Researcher: The target is a retrotransposon gag domain-containing protein from Trifolium: MGLEKPPPMEVYDGSSDPDKNLENMEAVLNYRGLQGAVKCKLFPTTFRKSEMNWYKSLPPNSINSWSDLCHQFTTHFMASHLHNLRPGHTQS

The starting minibinder is: PSYKSTRFTIEYDGKPYYEARVIYDPNAGENPVVDVEVIEPEEPEDKAKVAQMLFDRVAEVNRAAQ

Structure prediction before any mutation:
């Protein structure tokens, strides 16, 4: 039996895997039946300052769908994620 | 068709802690919420909890406006 609890809200930290963040955001939105363009308005409400600065710098009409927002978010923050990856002291 | 708005406010110790405005079309068939505008602050202390509460409110507005 599955649990009928909402998925926990996670807030992107600017450096972790943006694909994982979007998976959580999709789950949170879907649990609440939030569909369509409203997703593009809700996701930015979870942004910290650096993500919001990026979002506000986007040209008008550059985001026309949830898919657009996800793509641009991932493209931008995946570079940040990869830059912040630091090999641990794990050695093979 | 006129859009309506409702405020989402969290108060702590009698003071506004977080404010947003939810804008919706009461005549829309599905997903009547068309915009959400954070008034302040952009960086509340417990942002995950605040965001969760905001999403719940938007879902409630969507259900009520149908």
């Amino acid at each position: 039996m599955g649990l009928e609890k909402p998925p926990p809200m996670e807030v992107y930290d600017g450096s972790s895997d943006p694909d994982k963040n979007l998976e959580n955001m999709e789950a949170v939105l879907n649990y609440r039946g939030l569909q369509g363009a409203v997703k593009c308005k809700l996701f930015p409400t979870t942004f910290r300052k650096s993500e919001m600065n990026w979002y506000k710098s986007l040209p008008p009409n550059s985001i026309n769908s949830w898919s657009d927002l996800c793509h641009q978010f991932t493209t931008h923050f995946m570079a940040s994620h990869l830059h912040n990856l630091r090999p641990g002291h794990t050695q093979s | 068709p006129s859009y309506k708005s409702t405020r989402f406010t969290i108060e702590y110790d009698g003071k506004p802690y977080y404010e947003a405005r939810v804008i919706y079309d009461p005549n829309a068939g599905e997903n009547p919420v068309v915009d959400v505008e954070v008034i302040e602050p952009e960086e509340p202390e417990d942002k995950a909890k605040v965001a969760q509460m905001l999403f719940d409110r938007v879902a409630e507005v969507n259900r009520a406006a149908q």

Modeller: All structures and binding outcomes here are computed predictions, not measurements.

Researcher: What happens with binder tyrosine 18 to histidine and leucine 54 to tyrosine? From a strand and the helix respectively, Tyr18 grazes target Thr45 and Leu54 rests against it.

Modeller: Predicted binding is reduced. His18 makes no lasting contact, while Tyr54 stays against target Thr45. Either mutation could be responsible.

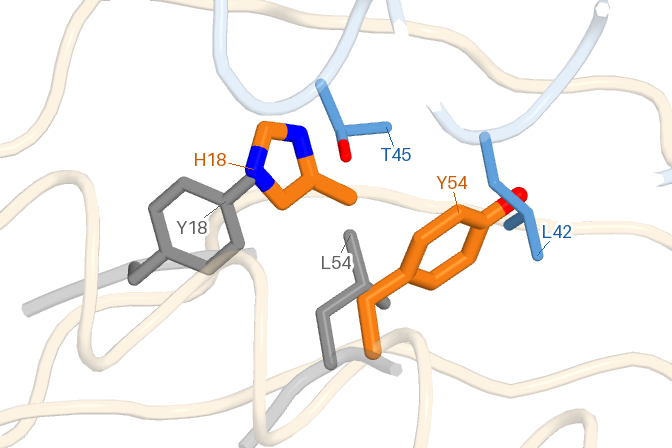
Leucine 54 to tyrosine and tyrosine 18 to histidine near target Leu42 and Thr45, with old side chains gray, new ones orange and target residues blue. Only one of the repeated predictions is pictured each time, with dashes for its possible hydrogen bonds; the text follows the consensus of the predictions, so the two can differ.

Researcher: And asparagine 62 to glutamine, where the binder's helix just brushes target Leu34?

Modeller: The modelled interaction gets stronger, and the mutation is kept. Gln62 hydrogen bonds to the backbone of target Gly33, probably because the extra methylene brings its amide within reach.

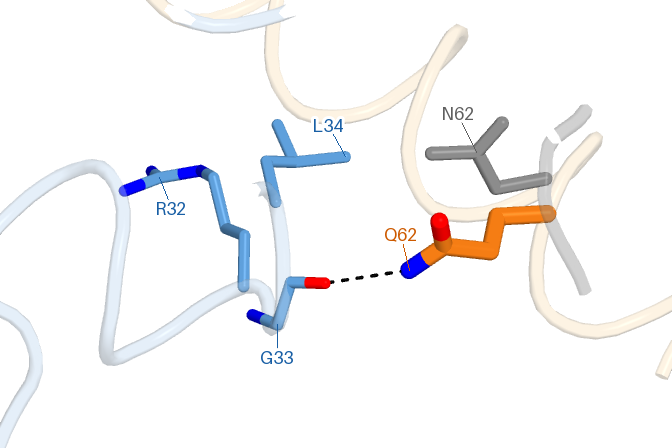
Asparagine 62 to glutamine beside target Arg32, Gly33 and Leu34.

Researcher: What about glutamine 52 to threonine with leucine 54 to glutamate? In the helix, Gln52 touches target Met9, and Leu54 now meets target Leu42 and Thr45.

Modeller: This variant scores far below the best design so far and cannot be placed reliably on the target. Burying a charge could be costly, though the two mutations are not separated.

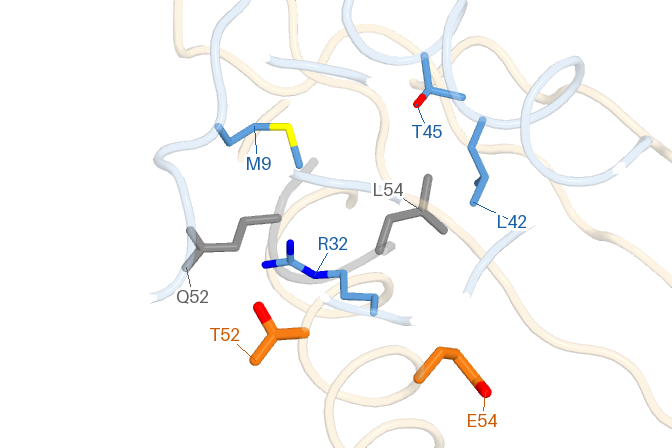
Leucine 54 to glutamate and glutamine 52 to threonine, overlaid on the earlier pose, with target Met9, Arg32, Leu42 and Thr45.

Researcher: Binder loop residue Glu43 forms a salt bridge with target Arg48. What does glutamate 43 to glycine do?

Modeller: Predicted binding is essentially unchanged, and Glu43 stays. Glycine loses the bridge, suggesting that this pairing contributes little.

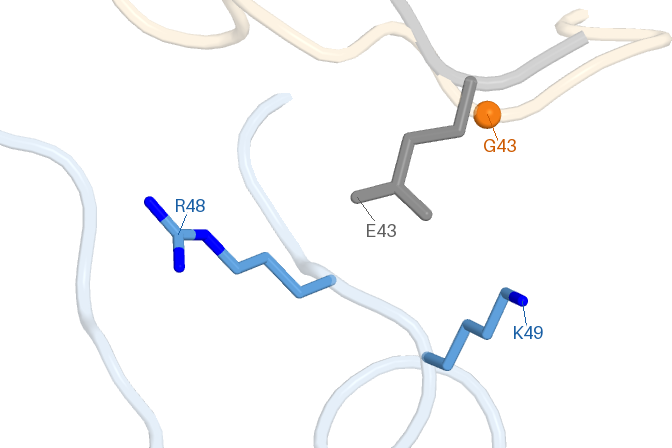
Glutamate 43 to glycine near target Arg48 and Lys49.

Researcher: How about aspartate 35 to glutamate with alanine 59 to lysine? The strand's Asp35 pairs with target Lys41, and the helix's Ala59 touches target Arg32.

Modeller: The calculation disfavors the pair. Both contacts persist, but nearby packing shifts. Lysine beside arginine may be repulsive, or the longer acid may displace the strand.

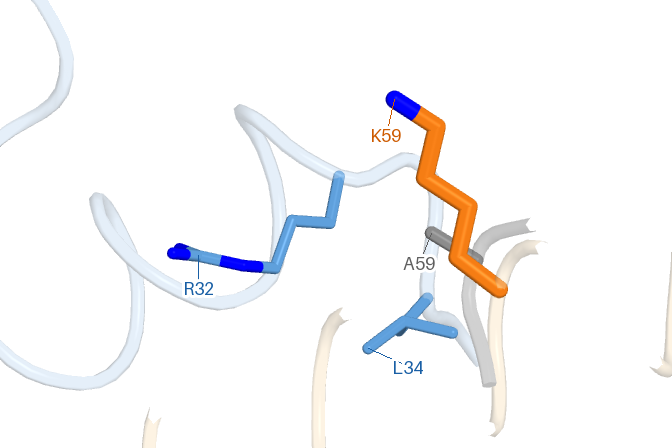
Alanine 59 to lysine beside target Arg32 and Leu34.

Researcher: And lysine 15 to arginine with glutamine 52 to glutamate? Lys15, on a strand, has no stable target partner, while Gln52 lies against target Met9.

Modeller: Predicted binding is improved, and both carry forward. Arg15 still has no partner. Glu52 keeps the packing, hydrogen bonds to the backbone of target Met9 and forms a salt bridge with target Arg32. These contacts may explain the gain, although neither mutation is tested alone.

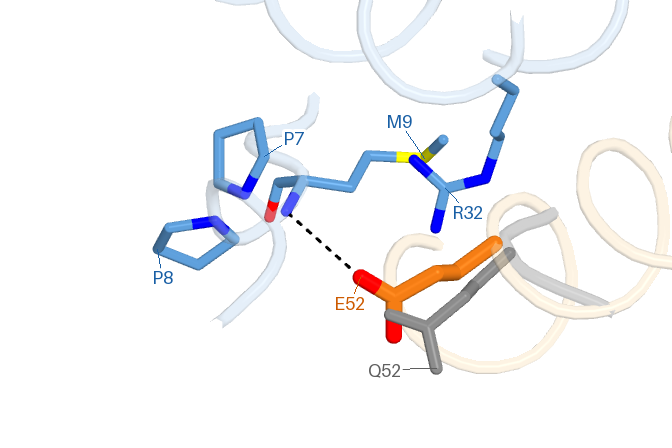
Glutamine 52 to glutamate among target Pro7, Pro8, Met9 and Arg32.

Researcher: Asp56 in the binder's helix also pairs with target Arg32. What about aspartate 56 to glutamate?

Modeller: The modelled interaction gets weaker. Glu56 keeps its bridge, but binder Glu52 and Asp35 lose theirs. The added length may unsettle the arrangement of charges.

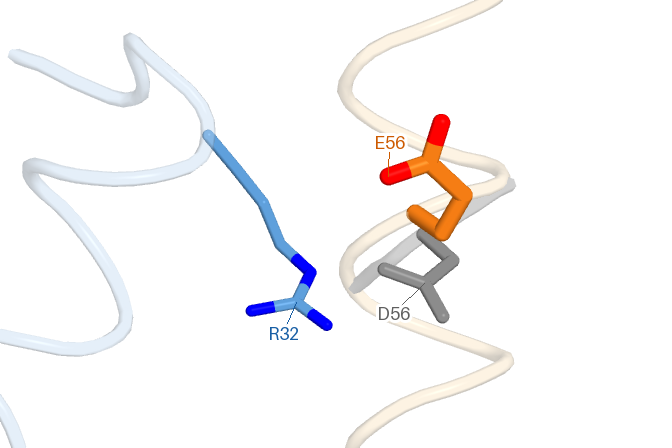
Aspartate 56 to glutamate beside target Arg32.

Researcher: In a binder loop, Asn31 grazes target Gln35 and Pro32 has no lasting contact. How does asparagine 31 to aspartate with proline 32 to glycine fare?

Modeller: Predicted binding is greatly reduced. Neither new residue holds onto the target, so direct contacts explain little. Replacing rigid proline with glycine might loosen the loop, and the new charge could also matter.

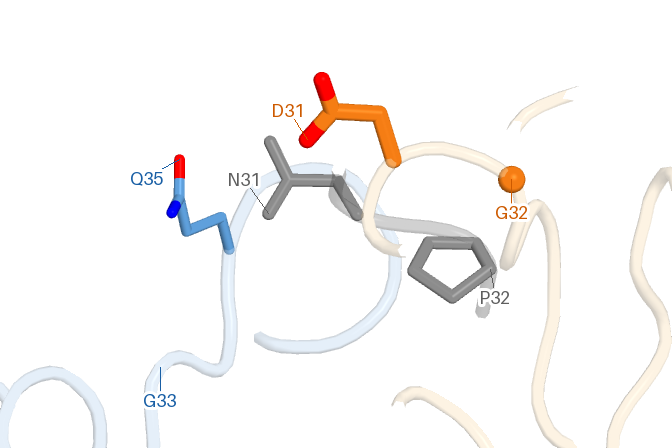
Asparagine 31 to aspartate and proline 32 to glycine near target Gly33 and Gln35.

Researcher: What about tyrosine 18 to tryptophan with phenylalanine 55 to isoleucine? Tyr18 now hydrogen bonds to the backbone of target Thr45. Phe55 reaches from the helix to target Met9, Met25, Val28, Leu29, Leu42 and Thr46.

Modeller: This variant is strongly disfavored by the calculation. Trp18 touches Thr45 without the hydrogen bond, and Ile55 loses target Met25, Val28 and Thr46. Isoleucine probably underfills this hydrophobic pocket, though both mutations may contribute.

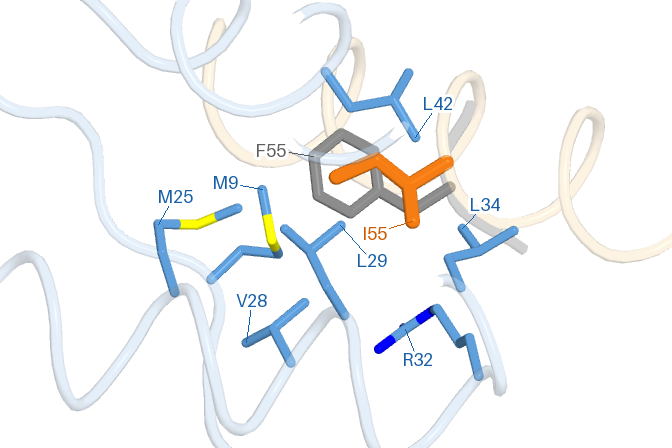
Phenylalanine 55 to isoleucine among target Met9, Met25, Val28, Leu29 and Leu42.

Researcher: And valine 38 to asparagine with glutamine 62 to glycine? The binder's Val38, on a strand, touches target Thr45, while Gln62 bonds to target Gly33.

Modeller: It scores below the best design so far. Both contacts disappear, so lost packing, the lost hydrogen bond or glycine's poor helix propensity could each play a part.

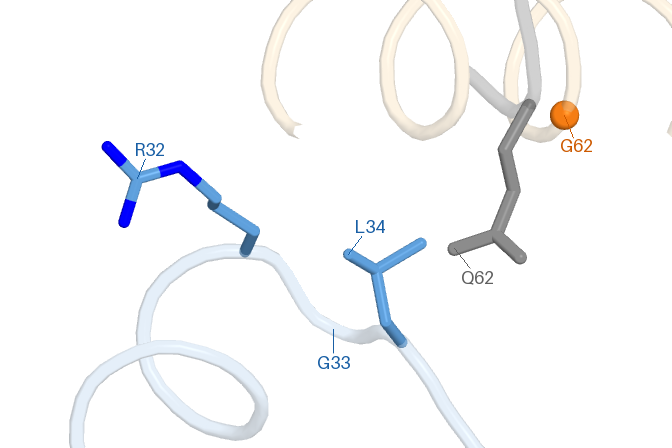
Glutamine 62 to glycine beside target Arg32, Gly33 and Leu34.

Researcher: What follows from lysine 47 to phenylalanine with alanine 51 to glutamine, both in the helix? Lys47 lies along target Val11, Thr46 and Arg48 and hydrogen bonds to the backbone of target Phe47. Ala51 touches target Met9.

Modeller: The modelled interaction gets much weaker. Gln51 adds packing and hydrogen bonds at target Thr45, but the new phenylalanine loses Val11 and the backbone bond. Its ring cannot replace lysine's donor group, which may outweigh those additions, or glutamine may itself fit poorly.

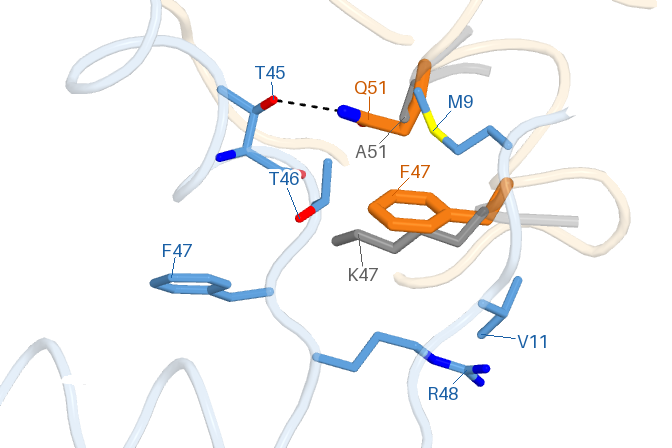
Lysine 47 to phenylalanine and alanine 51 to glutamine with target Met9, Val11, Thr45, Thr46, Phe47 and Arg48.

Researcher: What about phenylalanine 55 to methionine alone, in the target pocket that includes Met25 and Val28?

Modeller: Predicted binding is reduced. Met55 retains target Met9, Leu29 and Leu42 but misses Met25, Val28 and Thr46, as isoleucine does. The pocket seems to need the ring's breadth as well as its hydrophobicity.

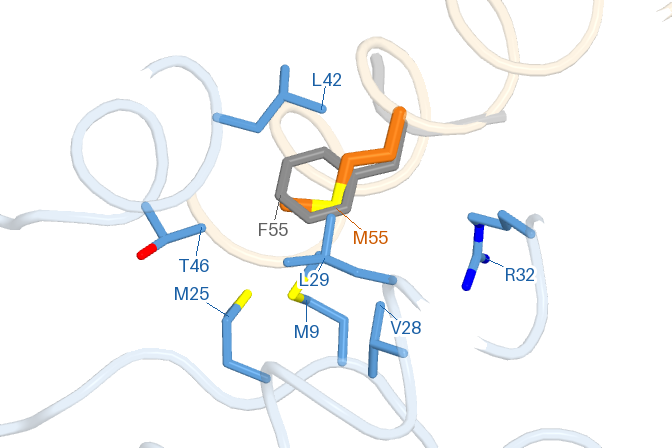
Phenylalanine 55 to methionine among target Met9, Met25, Val28, Leu29, Leu42 and Thr46.

Researcher: And glutamate 52 to tryptophan, where the binder engages target Met9 and Arg32?

Modeller: The calculation heavily disfavors it. Trp52 lies against target Met9 and Val28 but makes neither the backbone hydrogen bond nor the salt bridge. This site apparently suits a smaller, polar side chain.

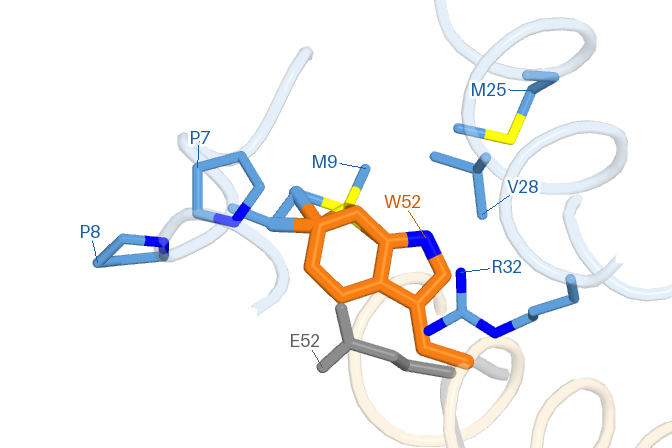
Glutamate 52 to tryptophan near target Met9, Val28 and Arg32.

Researcher: Thr6, on the binder's first strand, has no persistent target contact. What does threonine 6 to valine do?

Modeller: The modelled interaction weakens. Val6 has no partner either, and binder Glu52 loses its hydrogen bond to target Met9. Any effect is presumably indirect.

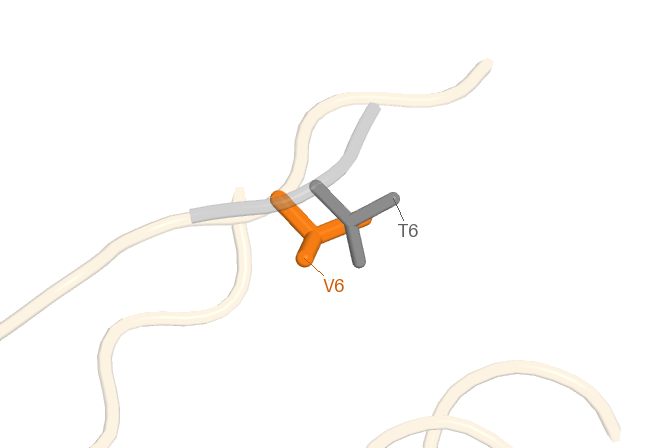
Threonine 6 to valine, with no target residue close enough to draw.

Researcher: How about alanine 51 to leucine, at the helix position touching target Met9?

Modeller: It scores above the best design so far and is kept. Leu51 spans target Met9, Thr45 and Thr46. Filling that space with a nonpolar group seems to outweigh the losses, which include binder Tyr18's hydrogen bond and Glu52's salt bridge.

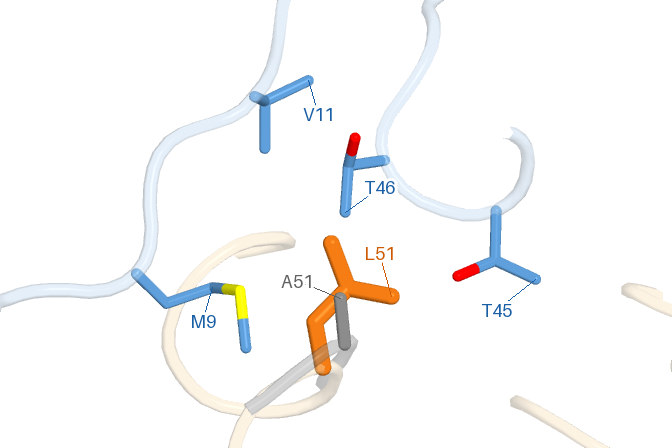
Alanine 51 to leucine among target Met9, Val11, Thr45 and Thr46.

Researcher: And aspartate 35 to glutamine with glutamate 43 to isoleucine? These binder acids pair with target Lys41 and Arg48, respectively.

Modeller: Predicted binding drops sharply. Gln35 loses contact, and Ile43 only skims Arg48. Since glycine is tolerated at 43, the lost Lys41 pairing or an ill-suited isoleucine seems likelier to matter than the lost Arg48 bridge.

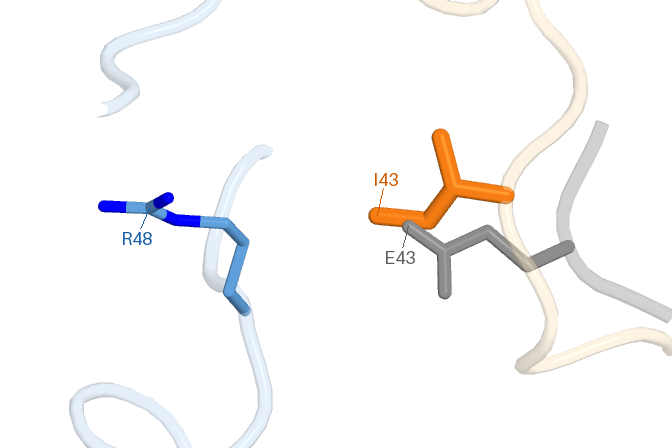
Glutamate 43 to isoleucine beside target Arg48.

Researcher: What about valine 58 to histidine, where the helix rests on target Leu42?

Modeller: It scores far below the best design so far, and no reliable bound arrangement emerges. Histidine is probably too bulky and polar for this hydrophobic spot.

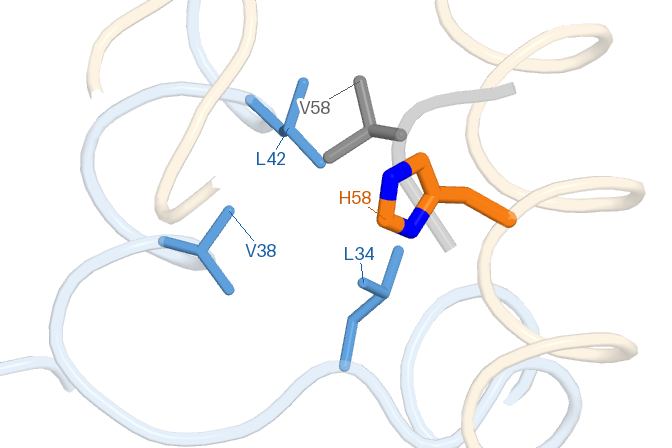
Valine 58 to histidine, overlaid on the earlier pose, with target Leu34, Val38 and Leu42.

Researcher: Which design comes out best overall?

Modeller: The one carrying lysine 15 to arginine, alanine 51 to leucine, glutamine 52 to glutamate and asparagine 62 to glutamine. Its predicted binding is greatly improved over the start, with a confidently modelled interface: PSYKSTRFTIEYDGRPYYEARVIYDPNAGENPVVDVEVIEPEEPEDKAKVLEMLFDRVAEVQRAAQ

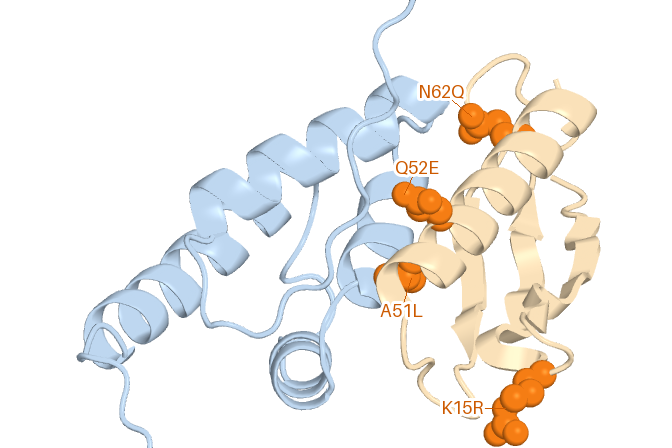
The final complex, with the target pale blue, the binder pale orange and side chains that differ from the start as orange spheres.

Researcher: What does this target want from a binder?

Modeller: The predictions favor a helix with a nonpolar face: phenylalanine at 55 in the target pocket around Met25 and Val28, leucine at 51 across target Met9, Thr45 and Thr46, and Leu54 and a compact Val58 alongside.

Around that core, they favor polar binder residues: Lys47 and Gln62 reaching the target backbone, Glu52 beside target Met9, and the short acids Asp35 and Asp56 facing target Lys41 and Arg32. The salt bridge from binder Glu43 appears dispensable.

They disfavor losing the ring at 55, tryptophan at 52, histidine at 58, a longer acid at 56 and valine at 6. Paired mutations also suggest avoiding a charge at 54 and preserving the binder's Asn31 and Pro32, even though that loop makes little direct contact.